User: The target is acyl-homoserine-lactone synthase from Rhodospirillales.

Target sequence: MAPIQSHQLRHQAFVDRLRYAVPSHDGLEWDQYDTPRASYIVVEHDGRCAAVCRLVPTTAPYMLEELFPQLLPYAPPKSADIWEATRIAVDAALPAPARDAALRALIVGVQRFGLENGIRHFLGLMPVAIFKRTLVRNGVTVRILDAAAQPIDGIATAAGEILVDPATVERLAPSMAVAA

Starting minibinder: QKRKGWRIYAFSPDSEEEEVDLDLLELLIKFFERIYPNNPVYQEIKRKYEQAKTPEELKETLKEAKYLFVRLMMGQ

Predicted starting complex, target first:
Amino acid sequence: MAPIQSHQLRHQAFVDRLRYAVPSHDGLEWDQYDTPRASYIVVEHDGRCAAVCRLVPTTAPYMLEELFPQLLPYAPPKSADIWEATRIAVDAALPAPARDAALRALIVGVQRFGLENGIRHFLGLMPVAIFKRTLVRNGVTVRILDAAAQPIDGIATAAGEILVDPATVERLAPSMAVAA
Amino acid sequence: QKRKGWRIYAFSPDSEEEEVDLDLLELLIKFFERIYPNNPVYQEIKRKYEQAKTPEELKETLKEAKYLFVRLMMGQ
């Protein structure tokens, strides 16, 4: 339990560590939330995977519910219109402008998925600073659940409600459209 | 002849689609070839991809590729 929890949390908070040049070991480092119930958003840039995010419906078991319920100031929801977003990763080998663009594309993909599936918000779990630097900085409305925030490995960590909003897609999607 | 620009995919490993997303399948194959060229699960997926003759065979290959991608990306 404890080694799996620590490993899973590090993967959740790791936005800049997608490494294509370093092979991982087969089958030994997955978690229980990589199931058929999960959906994945993948961003391609110039023929290569540039970013990824995992989306899990709260009607199935999810990480905040089972491993970190203390980060929620309310009972973990079980509702078709609330999903959990985890495993945000952007390819660290990209130059900084391309990493920023990959993150914006990932946000657009997640937001579109939310709109298409009737999702009101996603629950996320991140260091508080990461919510601000990645989502809030890009204009995503996030209610960071600060009252229940706790240090995990010495880092202030919180759950957050990431609002699904057509205006977010409208603002961010044009920054991607000129690639052709 | 490399693809240019940005594309965004959404998938579930077990979702069934009416049409095979060949762009996604190609992306995953290129990813495995770069990262895990000698992985035996990938090598079987590559063989199936190269030998596929029907849309149904390509759908099965894509399903297998989605599963492998999820395990490798999330199992660092």

Every structure and outcome here is a computed prediction, not a laboratory measurement.

The first step makes Gly5Arg and Ile35Gln in the binder. What happens?

Model: Gly5 hydrogen-bonds through its backbone to target Asp46, while Ile35 has no consistent contact. The pair comes out far behind in the prediction, with no reliable placement. The loop may need glycine's flexibility, but either mutation could be responsible.

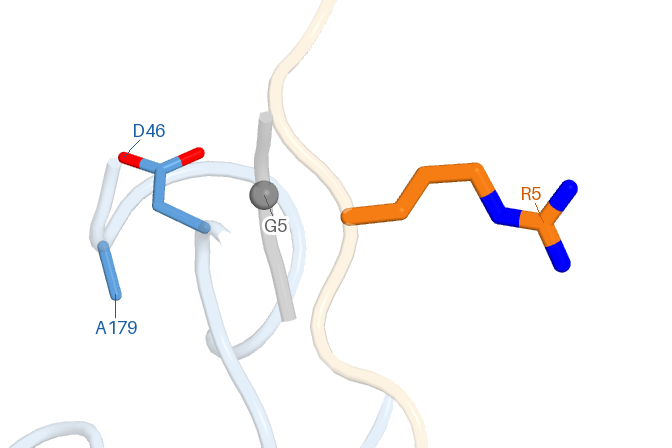
Gly5Arg beside target Asp46 and Ala179, with the old residue gray, the new orange and the target's blue. In every panel, a dashed line is a polar contact in that particular model; a bond that most other predictions lack is treated as absent in the text.

User: What about Pro13Leu?

Model: This loop proline rests against target Tyr40. The mutation is computed to be strongly favorable and gives the new running best. The binder shifts, Leu13 only grazes target Thr35, Pro36 and Ala38, and binder Ser12 loses its hydrogen bonds. These contacts don't explain the gain.

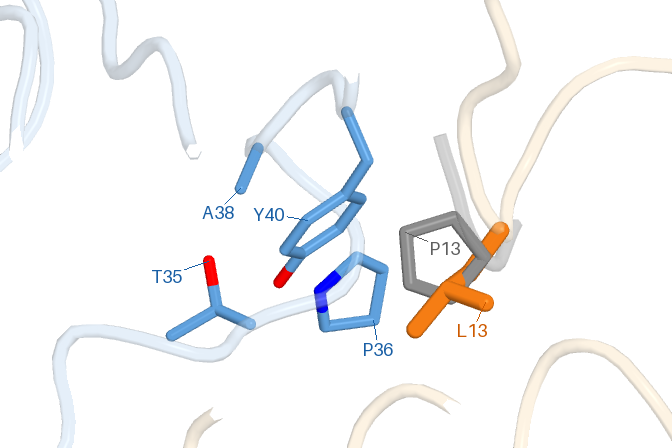
Pro13Leu with target Thr35, Pro36, Ala38 and Tyr40.

User: And Lys30Trp, in the first helix?

Model: Lys30 just brushes target Gly47. Tryptophan comes out behind the running best. It lies against target Arg48 and Cys49, which lose contact with binder Arg34 and Phe69 respectively, so its bulk may displace useful neighbors.

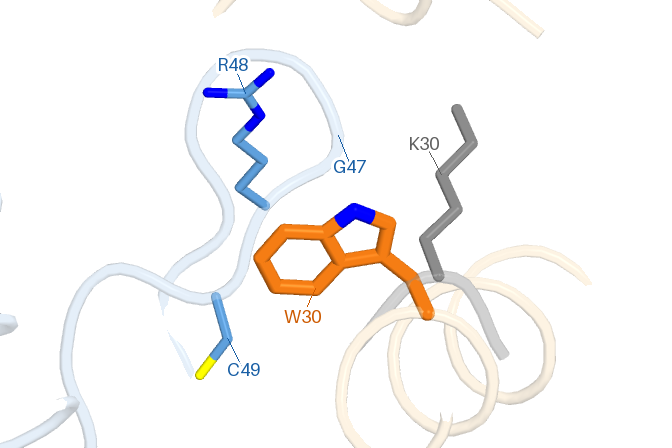
Lys30Trp with target Gly47, Arg48 and Cys49.

User: How does Arg34Met fare?

Model: Arg34 leans on target Arg48 despite their like charges. Replacing it is computed to be very unfavorable. Met34 meets target Gly47 instead, and binder Tyr9 loses contacts with target Val42 and Glu44. Arginine's packing apparently outweighs the repulsion.

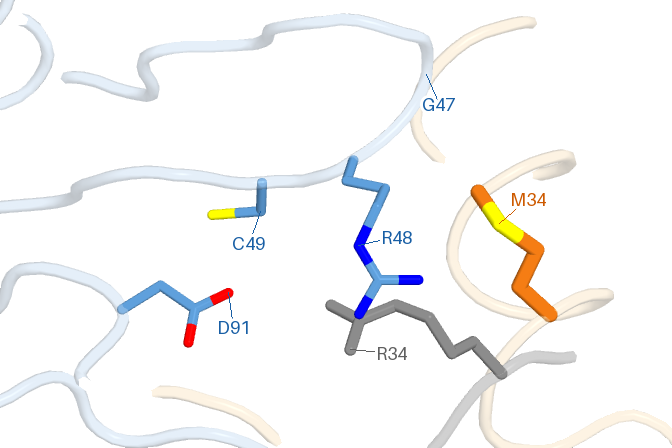
Arg34Met with target Gly47, Arg48 and Cys49.

User: What of Phe69Trp with Gly75Ala?

Model: Phe69, in the third helix, covers target Val42, Cys49 and Val52; Gly75 skims target Trp30 and Asp34. This step falls far behind in the prediction. The binder moves, Trp69 trades target Cys49 for Tyr40, and Ala75 makes little contact. The larger ring may fit poorly, though its effect isn't isolated.

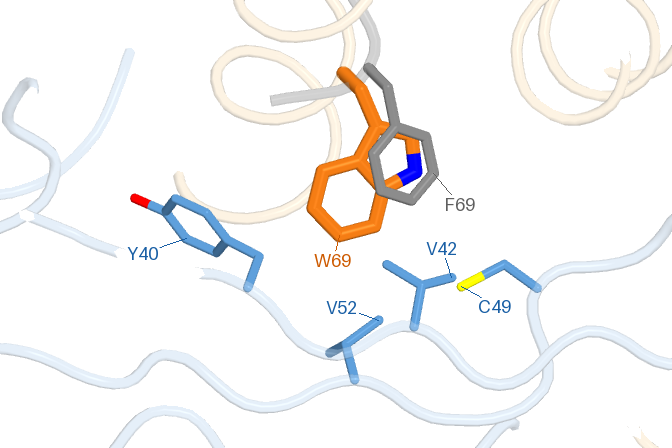
Phe69Trp with target Tyr40, Val42, Cys49 and Val52.

User: And Leu27Glu with Ile35Val?

Model: In the first helix, Leu27 contacts target Glu44 and Arg48, and Ile35 now touches target Arg10. The combination is computed to be highly unfavorable, leaving no dependable pose. Repulsion between Glu27 and target Glu44 is plausible, but the shorter Val35 could also contribute.

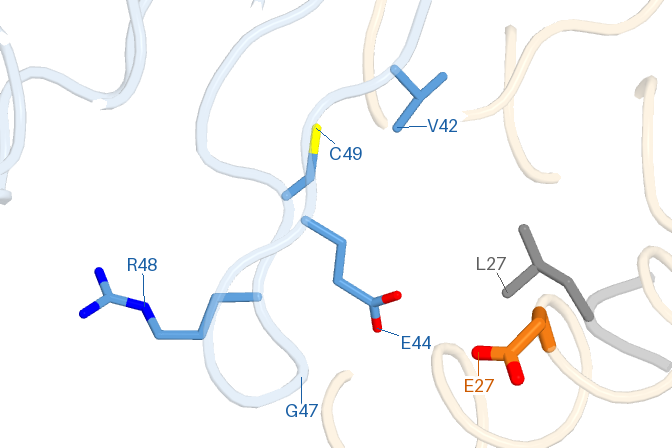
Leu27Glu with target Val42, Glu44 and Arg48.

User: What does Phe11Thr do?

Model: Phe11, on the binder's strand, pairs its backbone with target Tyr40 and packs against it. Threonine comes out far behind, and the binder's placement becomes uncertain. Although threonine suits strands, it probably buries too little surface here.

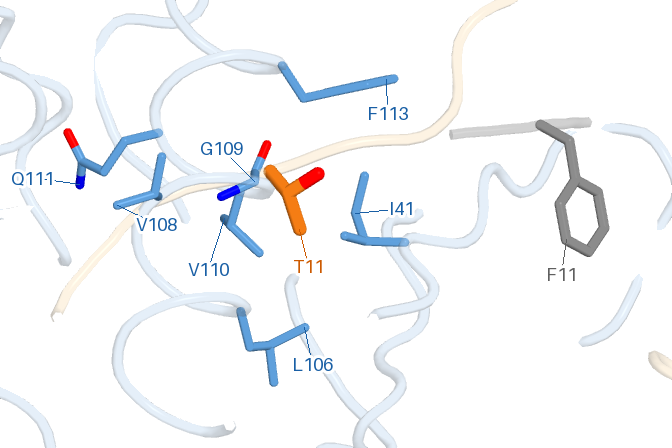
Phe11Thr laid onto the earlier design's pose, with target Ile41, Gly109 and Phe113.

User: How about Lys4Glu with Ala10Phe?

Model: Loop residue Lys4 touches target Ala177, while strand residue Ala10 lightly meets target Tyr40, Ile41 and Phe113. Together the mutations are computed to be unfavorable. Glu4 grazes target His45, and Phe10 presses against target Ile41, Gly109 and Phe113, but binder Tyr9 leaves target Val42. Added bulk may disturb the strand, though the charge reversal could matter too.

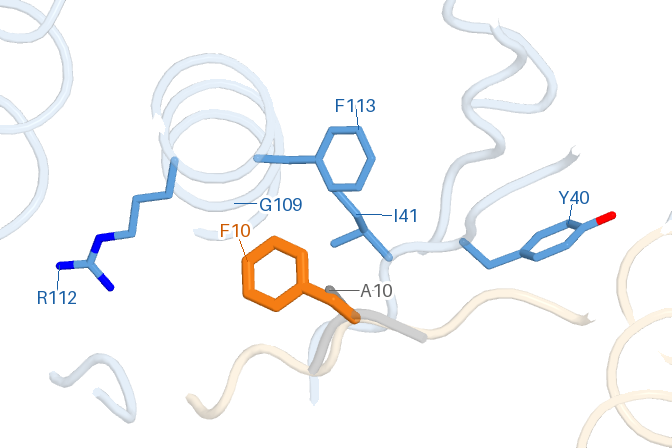
Ala10Phe with target Ile41, Gly109 and Phe113.

User: And Gln1Met with Leu27Phe?

Model: Gln1 has no lasting contact, and Leu27 lies against target Glu44 and Arg48. The pair comes out ahead in the prediction, and both carry forward. Met1 stays free, while Phe27 keeps leucine's partners and adds target Val42, Gly47 and Cys49. Binder Phe31 also gains target Tyr20 and Cys49. Broader aromatic packing is a plausible reason, although neither mutation is tested alone.

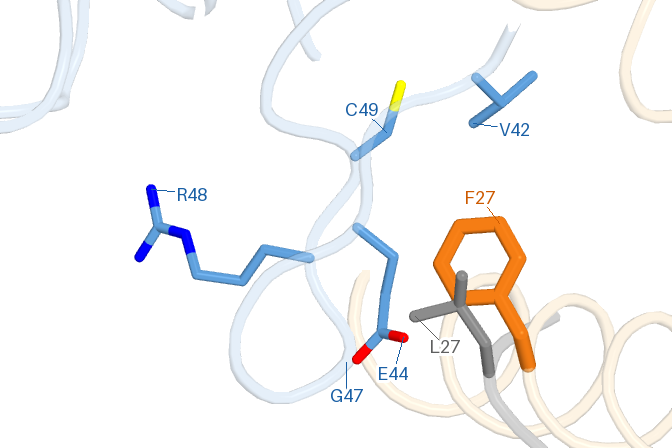
Leu27Phe with target Val42, Glu44, Gly47, Arg48 and Cys49.

User: What happens with Phe31Leu?

Model: Phe31 reaches from the first helix to target Tyr20 and Cys49. Leucine comes out about level, so the running best stands. Leu31 only skims target Gly47 and Cys49, and binder Arg34 and Tyr36 lose hydrogen bonds, suggesting these contacts are dispensable.

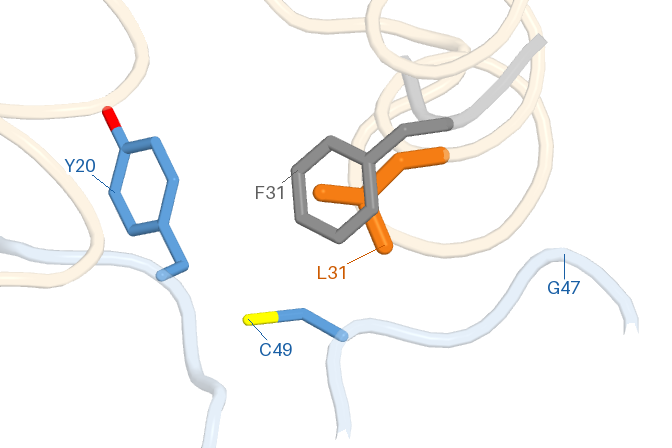
Phe31Leu with target Tyr20, Gly47 and Cys49.

User: And Lys30Ile?

Model: Lys30 now has no stable target contact. Isoleucine is computed to be favorable and joins the running best. It scarcely reaches target Gly47, but binder Arg3 gains a salt bridge to target Glu44, and Arg3 and Gly5 gain backbone hydrogen bonds to target Gly47 and Asp46 respectively. Being smaller than tryptophan, it may help that binder loop settle without crowding.

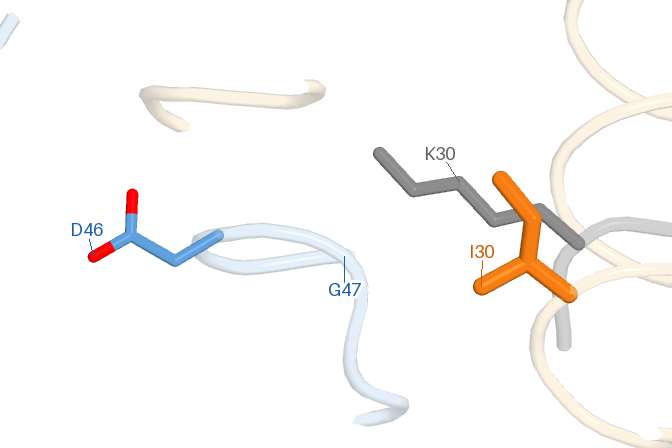
Lys30Ile with target Asp46 and Gly47.

User: What about Val70Lys?

Model: Val70, in the third helix, nestles against target Trp30, Asp34 and Tyr40. Lysine comes out far behind. It hydrogen-bonds to the Asp34 backbone, but the binder shifts and its Leu13 loses target Trp30 and Tyr40. This aromatic patch probably prefers a compact, nonpolar partner.

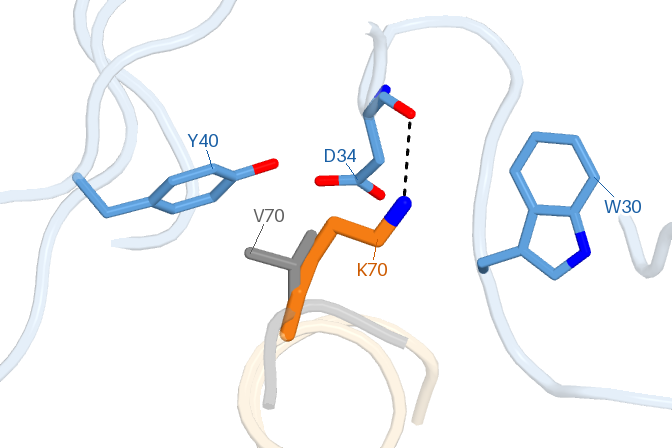
Val70Lys with target Trp30, Asp34 and Tyr40.

User: How does Phe27Arg fare?

Model: Phe27 spans target Val42, Glu44 and Gly47 through Cys49. The mutation is computed to be strongly unfavorable. Arg27 forms a salt bridge with target Glu44, but the ring's packing disappears, as does binder Arg3's bridge. As with glutamate here, charge seems a poor substitute for a broad nonpolar surface.

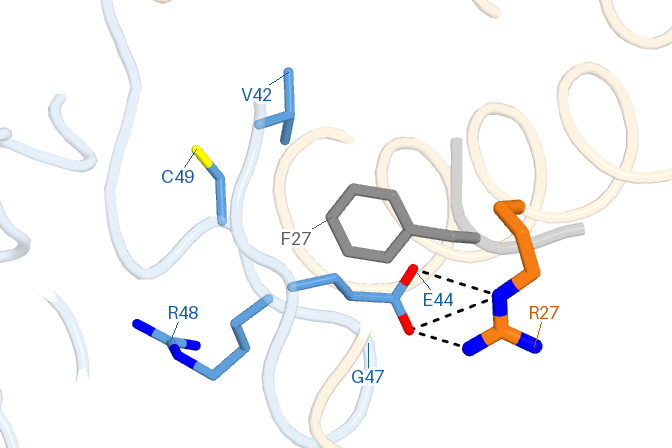
Phe27Arg with target Val42, Glu44, Gly47, Arg48 and Cys49.

User: And Gln76Lys?

Model: The terminal Gln76 brushes target Ser24, Leu28 and Glu29. The step is computed to be roughly neutral and isn't kept. Lys76 is similarly loose beside target Gly27, Leu28 and Glu29, probably too peripheral to matter.

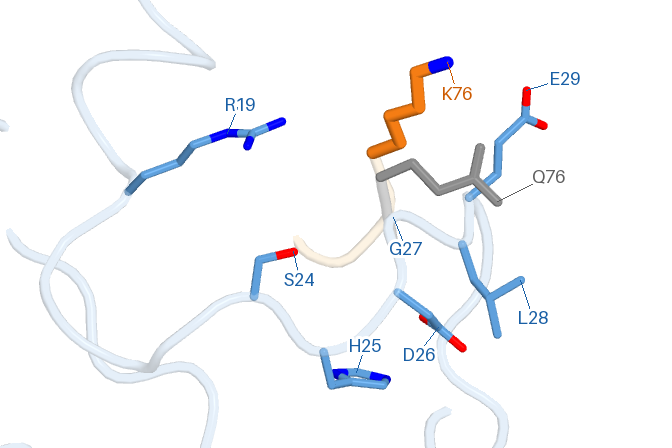
Gln76Lys with target Ser24, Gly27, Leu28 and Glu29.

User: What of Arg7Met with Leu72Phe?

Model: Strand residue Arg7 holds target Glu44 through backbone pairing, packing and a salt bridge; helical Leu72 grazes target Tyr20. The pair comes out behind in the prediction. Met7 retains all but the salt bridge, Phe72 skims target His11 and Leu28, and binder Phe69 loses target Val52. Either lost charge pairing or disturbed helix packing could explain it.

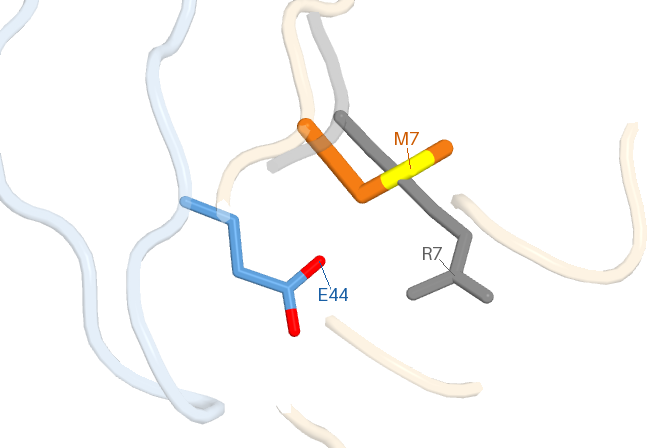
Arg7Met with target Glu44.

User: Which design is best overall?

Model: The one carrying Gln1Met, Pro13Leu, Leu27Phe and Lys30Ile comes out far ahead of the start, with a confidently predicted interface.

Its sequence: MKRKGWRIYAFSLDSEEEEVDLDLLEFLIIFFERIYPNNPVYQEIKRKYEQAKTPEELKETLKEAKYLFVRLMMGQ

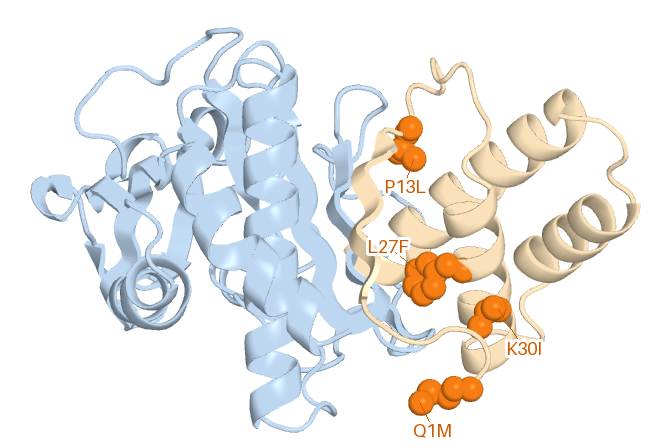
The final complex, target pale blue and binder pale orange, with side chains changed from the start as orange spheres.

User: What does this target want from a binder?

Model: The predictions favor a strand pairing binder Arg7, Tyr9 and Phe11 with target Glu44, Val42 and Tyr40, while binder Trp6 and Ile8 supply hydrophobic packing. In the binder, they prefer a large ring at 11, leucine over proline at 13, a broad nonpolar side chain at 27, isoleucine at 30, arginine at 34 and compact valine at 70. Positions 31 and 76 look more tolerant.

They disfavor tryptophan at 30 and exchanging nonpolar packing for charge at 27 or 70, even when a new polar bond forms. Paired mutations suggest, less firmly, keeping binder Gly5 and Ala10 small, Arg7 charged and Phe69 no larger.